# Stepwise changes to a minibinder for an SCP domain-containing protein

Our target is an SCP domain-containing protein from Rotaria sp. Silwood1.

Target sequence: MSDDVDNEPTQTEVDSESTNAPTPDWKQEALDKHNEYRALHGVEPLELDEELCARAQEYAESSVKGNALVHSSDDVGENMFSKGSSESLMTAPLGKMATEDWYNEIKDHDYDNPNLDVTGHFTQVIWKSSTRLGIGVALDNNGRKAVVVAQYTPNGNLPSAVAENVPRPQ

Starting binder: MSIKERAIRLLAEFLNIPVDPRDVELYEDGEGTYLLVLRRGEVRYFYVFESGPPLEIRMPPPVYGEYRLPIPLERYQ

The two are predicted to dock like this:
């Protein structure tokens, strides 16, 4: 049966079923959005890494059940995002949303005097020496709660290396 | 239902715990973003958004530094 061609809920069914839209490819969304932003800064694209994705997914599954976002003990760079809604998030572009949220810290970034406590999610998104990306997305509460985890190797956000890894946009 | 009542219901579902309205204060920036403050032993902050039909809520991202409050915090309750 066709799997990707049913992403258009175009009419009203007699049974009122409007849940046929496919879940987005959240890993690909996040990768594409990371690499869009990285290109703006003249930074080489990331590549998805299967092992990092598996680790990020496991941590997202654990984190979505909790009451707070806490960094993993993994020795990687890491960004986390959560969202809750009164409606299901299963068709929301969660990979894109998370990446935009992390990158938007750019508005507060001071390239001459960086503060990673303020803009560390942005700096990790575009961190020049990071080359691999793992994305995990987990939902709970019938799709109304979501956690996105991004993991990066080599890890970014080394305080002594910010200037050389976080170039201005072009 | 008031924005505060909707936010409390969403928060309770989001955290999967009961939430007493007396433990919650809601502050708005005048642009459809709210800061929700939950006072229950400890103080916790959440962002709440009214952008389109669904109300949305987020936990602050994990940082090792201080959580920043929204700048245009006009005190309404």
């Amino acid at each position: 049966m066709s799997d990707d061609v049913d992403n258009e809920p175009t009419q009203t069914e007699v049974d009122s079923e409007s849940t046929n839209a496919p879940t987005p490819d959240w890993k690909q969304e996040a990768l594409d959005k990371h690499n869009e932003y990285r290109a703006l800064h003249g930074v080489e694209p990331l590549e998805l890494d299967e092992e990092l994705c598996a680790r990020a997914q496991e941590y997202a599954e654990s984190s979505v059940k909790g009451n707070a976002l806490v960094h993993s003990s993994d020795d990687v760079g890491e960004n986390m995002f959560s969202k809750g809604s009164s409606e299901s998030l299963m068709t929301a572009p969660l990979g894109k949303m998370a990446t935009e949220d992390w990158y938007n810290e750019i508005k507060d970034h001071d390239y001459d005097n960086p503060n990673l406590d303020v803009t560390g999610h942005f700096t990790q998104v575009i961190w020049k020496s990071s080359t691999r990306l793992g994305i995990g997305v987990a939902l709970d509460n019938n799709g109304r709660k979501a956690v996105v985890v991004a993991q990066y190797t080599p890890n970014g956000n080394l305080p002594s290396a910010v200037a050389e890894n976080v170039p201005r946009p072009q | 239902m008031s924005i505060k009542e909707r936010a409390i219901r969403l928060l309770a579902e989001f955290l999967n715990i009961p939430v007493d309205p007396r433990d919650v204060e809601l502050y708005e920036d005048g642009e459809g973003t709210y800061l929700l403050v939950l006072r229950r032993g400890e103080v916790r902050y959440f962002y709440v958004f009214e952008s389109g039909p669904p109300l949305e809520i987020r936990m602050p991202p994990p940082v090792y530094g201080e959580y920043r409050l929204p700048i245009p915090l006009e005190r309404y309750q």

Every structure and binding change we discuss comes from computer prediction, not from laboratory measurement.

## 1. Positions 55, 58 and 64

We begin with three binder replacements: leucine 55 to phenylalanine, arginine 58 to lysine and tyrosine 64 to arginine. In the starting design, our reference, Leu55 makes a backbone hydrogen bond with target Ser86. Arg58 rests on target Phe81 and forms a salt bridge with Asp101, while Tyr64 grazes target His71 and Asp117.

The calculation strongly disfavors this mutant. No reliable binding arrangement emerges, and we cannot single out a culprit.

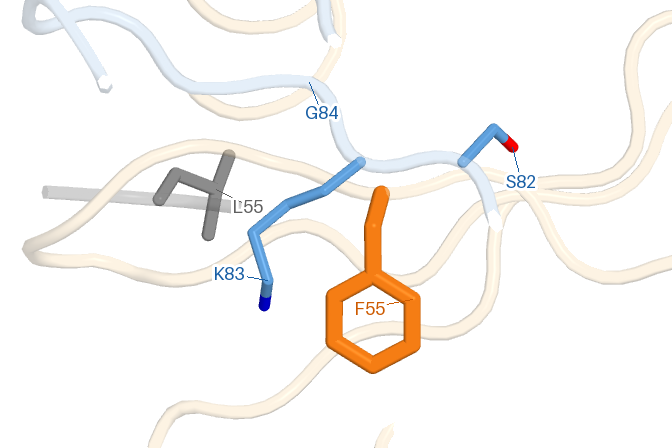
Leucine 55 to phenylalanine, overlaid on the reference pose near target Ser82, Lys83 and Gly84, with the old side chain gray, the new one orange and the target blue. The close-ups each come from a single predicted structure, whose polar contacts are dashed; the text follows the consensus of the predictions, so the two can differ.

## 2. Positions 57, 58, 59 and 65

Next we change isoleucine 57 to alanine, arginine 58 to glutamine, methionine 59 to leucine and glycine 65 to threonine. Ile57 pairs backbones with target Gly84, Arg58 bridges to target Asp101, and Met59 lies against target Ala68 and Leu69. Gly65 only brushes target Asp117.

We get a much poorer predicted binder, with uncertain placement. Changing three consecutive strand residues may disturb their fit against the target's strand.

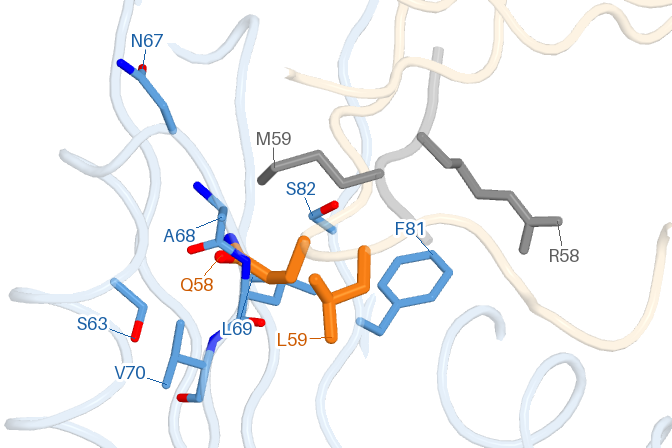
Arginine 58 to glutamine and methionine 59 to leucine, overlaid near target Ala68, Leu69 and Phe81.

## 3. Position 55

Now take leucine 55 to isoleucine alone. This is the loop residue that bonds, backbone to backbone, with target Ser86.

The replacement is predicted to be very harmful, leaving no dependable pose. A backbone contact does not readily explain that, although branching nearer the main chain might alter the loop's shape.

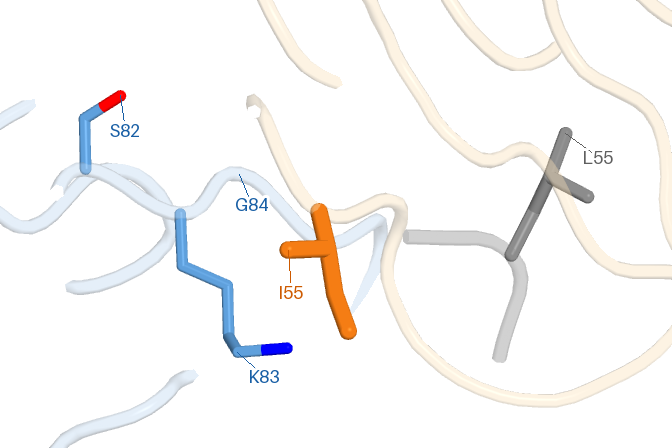
Leucine 55 to isoleucine, overlaid near target Ser82, Lys83 and Gly84.

## 4. Position 10

In the binder's first helix, we change leucine 10 to valine. The leucine sits against target Ser85.

This mutant is heavily disfavored by the calculation, and its docking is uncertain. Valine may be too short to reach, and it also suits helices less well.

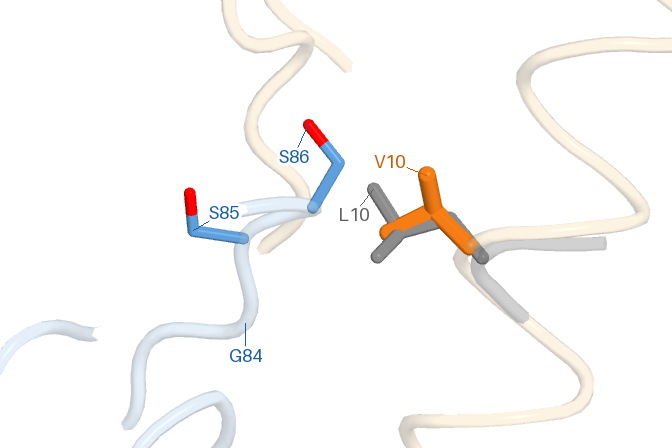
Leucine 10 to valine beside target Gly84, Ser85 and Ser86.

## 5. Positions 15, 63 and 65

Here we have leucine 15 to tyrosine, valine 63 to serine and glycine 65 to tyrosine. Leu15 touches target Asn67, Val63 meets target His121, and Gly65 skims target Asp117.

The result is a poorer predicted binder without a trustworthy pose. Two new aromatic rings could be hard to accommodate, but neither is tested alone.

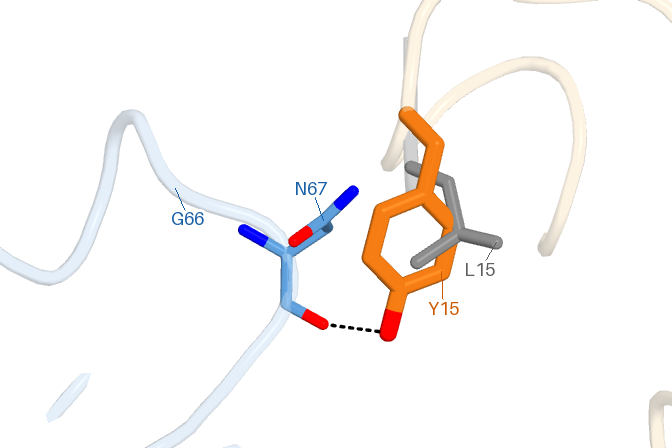
Leucine 15 to tyrosine beside target Gly66 and Asn67.

## 6. Positions 14, 57 and 65

Consider phenylalanine 14 to glutamate, isoleucine 57 to asparagine and glycine 65 to tyrosine. Phe14 covers target Lys83, Gly84 and Lys145. Ile57 also lies on that glycine, while Gly65 hardly reaches the target.

Together they are predicted to be severely harmful, and no convincing complex forms. Perhaps the exposed backbone at target Gly84 needs nonpolar cover, which two of these replacements remove.

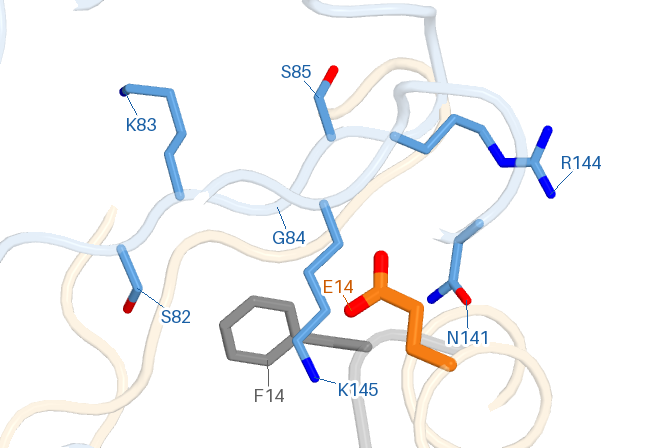
Phenylalanine 14 to glutamate, overlaid near target Lys83, Gly84 and Lys145.

## 7. Positions 44, 57, 59 and 64

This mutant combines arginine 44 to serine, isoleucine 57 to glutamine, methionine 59 to threonine and tyrosine 64 to threonine. Arg44 hydrogen-bonds to the backbone of target Asn67. Ile57 and Met59 contact target Gly84, Ala68 and Leu69 between them, and Tyr64 is peripheral.

It is a far poorer predicted binder, with no settled position. Lost nonpolar packing along the strand is one plausible cause.

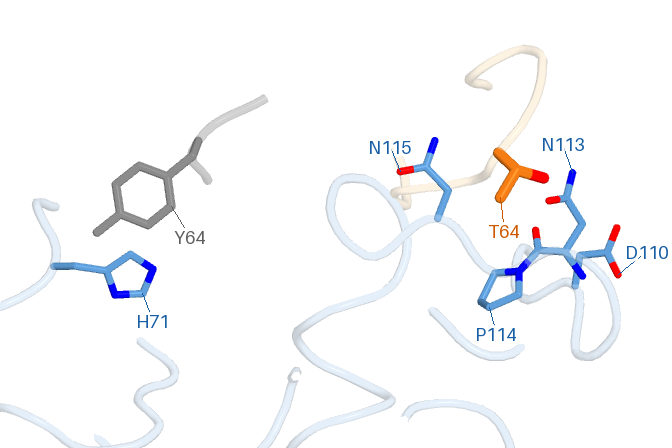
Tyrosine 64 to threonine, overlaid near target His71, Pro114 and Asn115.

## 8. Position 13

What about glutamate 13 to aspartate? The glutamate forms a salt bridge with target Arg144, and its backbone hydrogen-bonds to target Asn141.

The calculation favors this mutant, which becomes the reference. Both interactions remain, so the contacts alone do not explain the gain. A shorter acid may hold the same charge pair with less flexibility to lose.

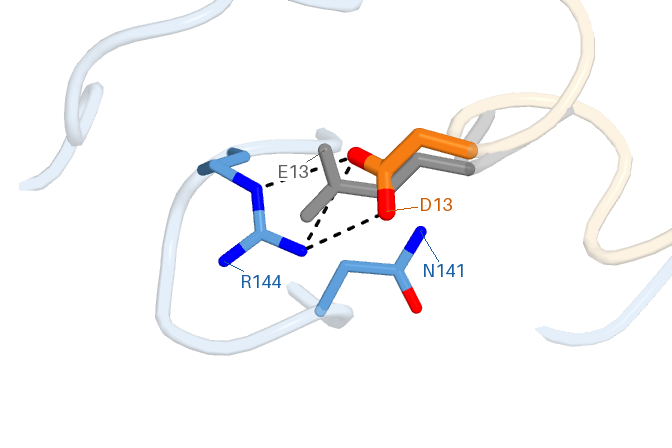
Glutamate 13 to aspartate beside target Asn141 and Arg144.

## 9. Position 56

We move to the binder's strand and change glutamate 56 to serine. Glu56 makes a salt bridge with target Lys83 and leans on Ser85.

This is predicted to be very harmful. Serine hydrogen-bonds to the same lysine but loses the charge pairing and the Ser85 contact, suggesting that charge and reach matter here.

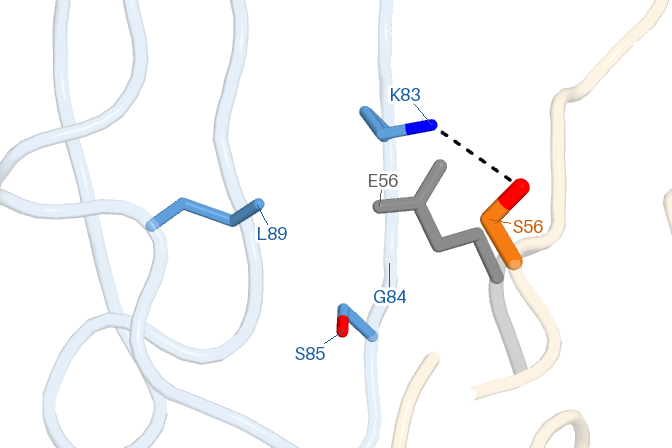
Glutamate 56 to serine beside target Lys83, Gly84 and Ser85.

## 10. Position 62

Next comes proline 62 to leucine. The proline nestles against target Leu69, His71 and Met80.

The replacement is predicted to be harmless but brings no gain, so the reference stands. Leucine makes no consistent target contact, which suggests that the proline's packing is dispensable.

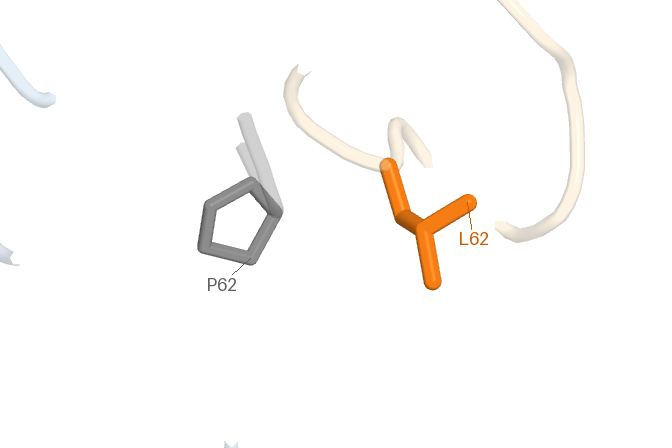
Proline 62 to leucine, with the old binder overlaid on the new pose and no target residue close enough to show.

## 11. Positions 58, 63 and 64

We now combine arginine 58 to glutamine, valine 63 to serine and tyrosine 64 to leucine. Arg58 engages target Phe81 and Asp101. In this reference, Val63 rests on target His71, while Tyr64 grazes target Asp117, Val118 and His121.

This mutant is a better predicted binder, and all three replacements carry forward. Gln58 keeps the Phe81 contact and now touches and hydrogen-bonds to target Lys83. Ser63 and Leu64 make only glancing contacts. A neutral amide may suit the lysine's neighborhood, though the credit belongs to the set. Notice that Gln58 and Ser63 each appeared in a disfavored mutant earlier, with different companions.

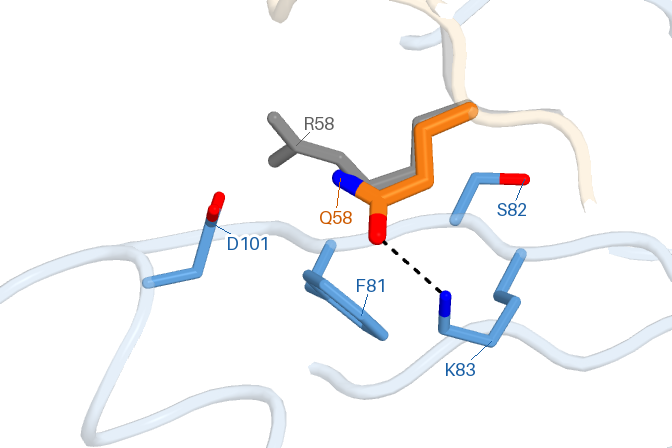
Arginine 58 to glutamine beside target Phe81, Lys83 and Asp101.

## 12. Position 61

Our next replacement is proline 61 to glutamate. This loop proline sits against target His121.

The calculation disfavors it. Yet glutamate packs against target Leu69 and His121 and hydrogen-bonds to His71, His121 and the Met80 backbone. Partly burying a charge in this arrangement may cost more than those bonds return.

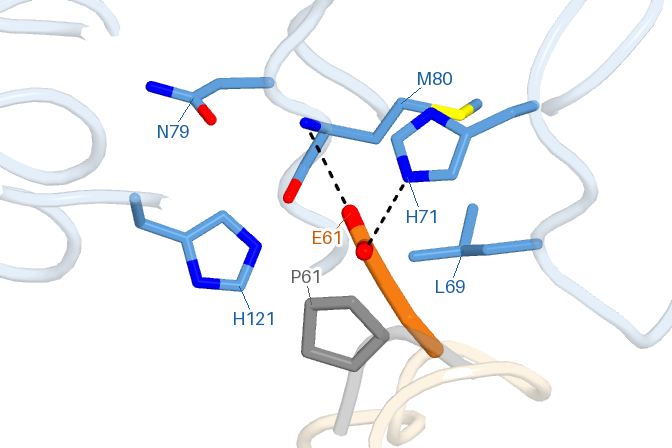
Proline 61 to glutamate among target Leu69, His71, Met80 and His121.

## 13. Position 59

Now we isolate methionine 59 to leucine. The methionine lies across target Asn67, Ala68 and Leu69.

We obtain a much poorer predicted binder that cannot be placed reliably. Both residues are nonpolar, so methionine's long, unbranched shape probably matters. This replacement could also account for the outcome of mutant 2.

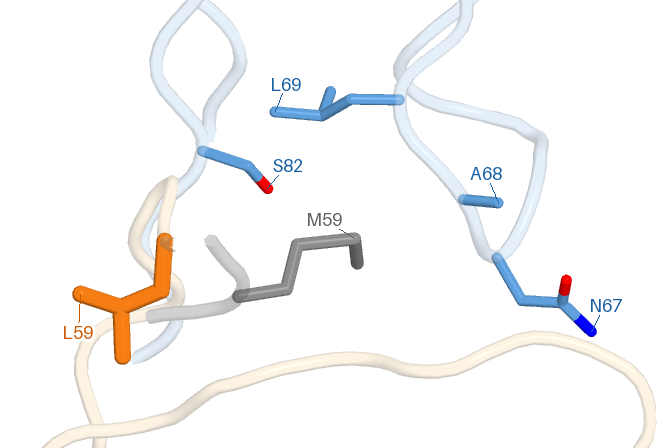
Methionine 59 to leucine, overlaid near target Asn67, Ala68, Leu69 and Ser82.

## 14. Position 61

We return to the residue on target His121, changing proline 61 to isoleucine.

The calculation is essentially indifferent, and we keep the reference. Isoleucine reaches target Leu69, Met80 and Phe81, and its backbone bonds to His121. Binder Pro62 and Ser63 gain contacts too, but Met59 loses target Asn67 and Pro62 loses target Leu69. The gains and losses may simply cancel.

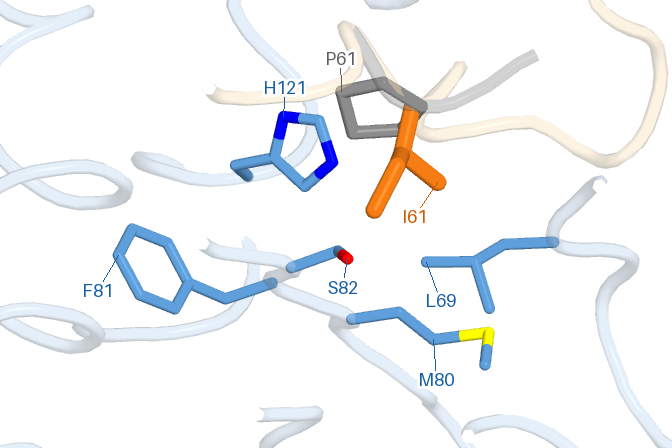
Proline 61 to isoleucine among target Leu69, Met80, Phe81 and His121.

## 15. Positions 15, 64 and 68

Take leucine 15 to aspartate, leucine 64 to arginine and arginine 68 to leucine. Leu15 contacts target Asn67, Leu64 brushes target Asp117, and Arg68 has no lasting partner in this reference.

The calculation strongly disfavors the combination and finds no reliable pose. Putting a charge in place of Leu15's packing is a reasonable suspect, but it is not isolated.

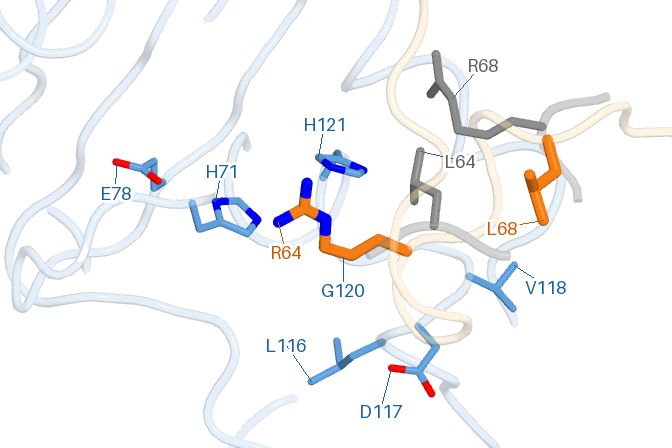
Leucine 64 to arginine and arginine 68 to leucine, overlaid near target Asp117, Val118 and His121.

## 16. Positions 29, 44, 60 and 61

Here we change aspartate 29 to glutamate, arginine 44 to proline, proline 60 to isoleucine and proline 61 to glutamate. Asp29 and Pro60 have no regular target partners. Arg44 bonds to the backbone of target Asn67, and Pro61 touches target His121.

This mutant is a far better predicted binder and becomes the reference. The binder shifts on the target. Glu61 hydrogen-bonds to target His71, Ile60 grazes target Leu69, and Glu29 and Pro44 make no persistent contact. Binder Asp13, Leu15 and Gln58 gain hydrogen bonds to target Asn141, Asn67 and Asp101, respectively, while Gln58 leaves target Lys83 and Pro62 leaves target Leu69.

Glu61 was disfavored alone, so its value appears to depend on context. Removing two adjacent prolines may let the loop settle differently, but no single replacement can claim the gain.

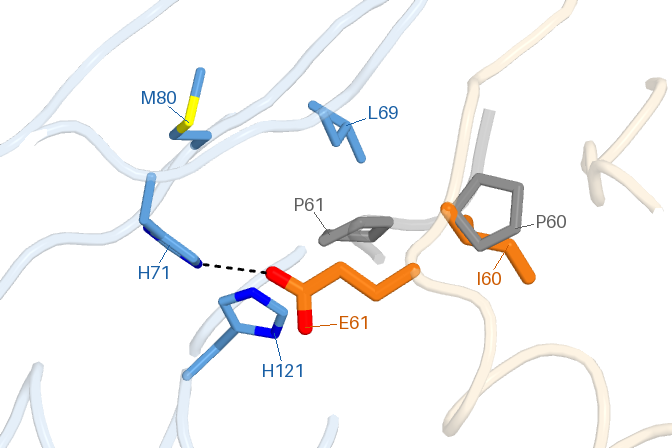
Proline 61 to glutamate and proline 60 to isoleucine near target Leu69, His71, Met80 and His121.

## What the predictions favor

Mutant 16 is our best design, a far better predicted binder than the start, with a confidently modelled interface. It carries the replacements from mutants 8, 11 and 16.

Final binder: MSIKERAIRLLADFLNIPVDPRDVELYEEGEGTYLLVLRRGEVPYFYVFESGPPLEIQMIEPSLGEYRLPIPLERYQ

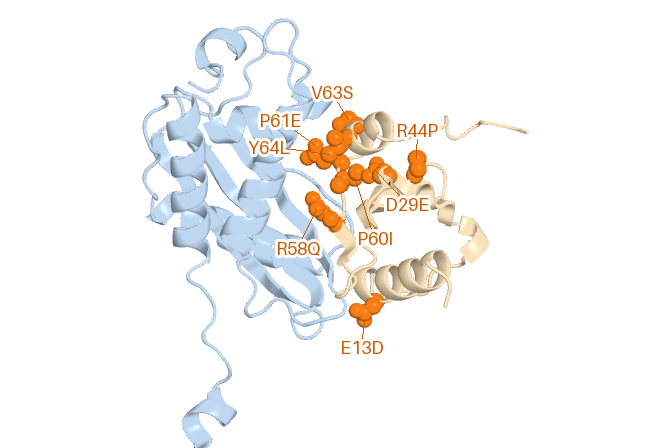
The final complex, with the target pale blue, the binder pale orange and side chains that differ from the start as orange spheres.

The predictions favor a binder whose residues 55, 57 and 59 pair backbones with target Ser86, Gly84 and Ser82. Along that stretch, they favor leucine at 55, an acid at 56 for target Lys83, and flexible methionine at 59 against target Asn67 to Leu69. In the first helix, they favor leucine at 10 on target Ser85 and a short acid at 13 for target Arg144.

Nonpolar Phe14, Leu15 and Ile57 also look worth keeping in the binder, though they were changed only in groups. Gln58 and Glu61 provide hydrogen bonds to target Asp101 and His71 in the best combination, while position 62 appears tolerant.

Avoid removing the charge at 56, assuming that similar nonpolar side chains are interchangeable at 10, 55 or 59, or adding glutamate at 61 on its own. Against this target, extra contacts alone do not ensure better predicted binding.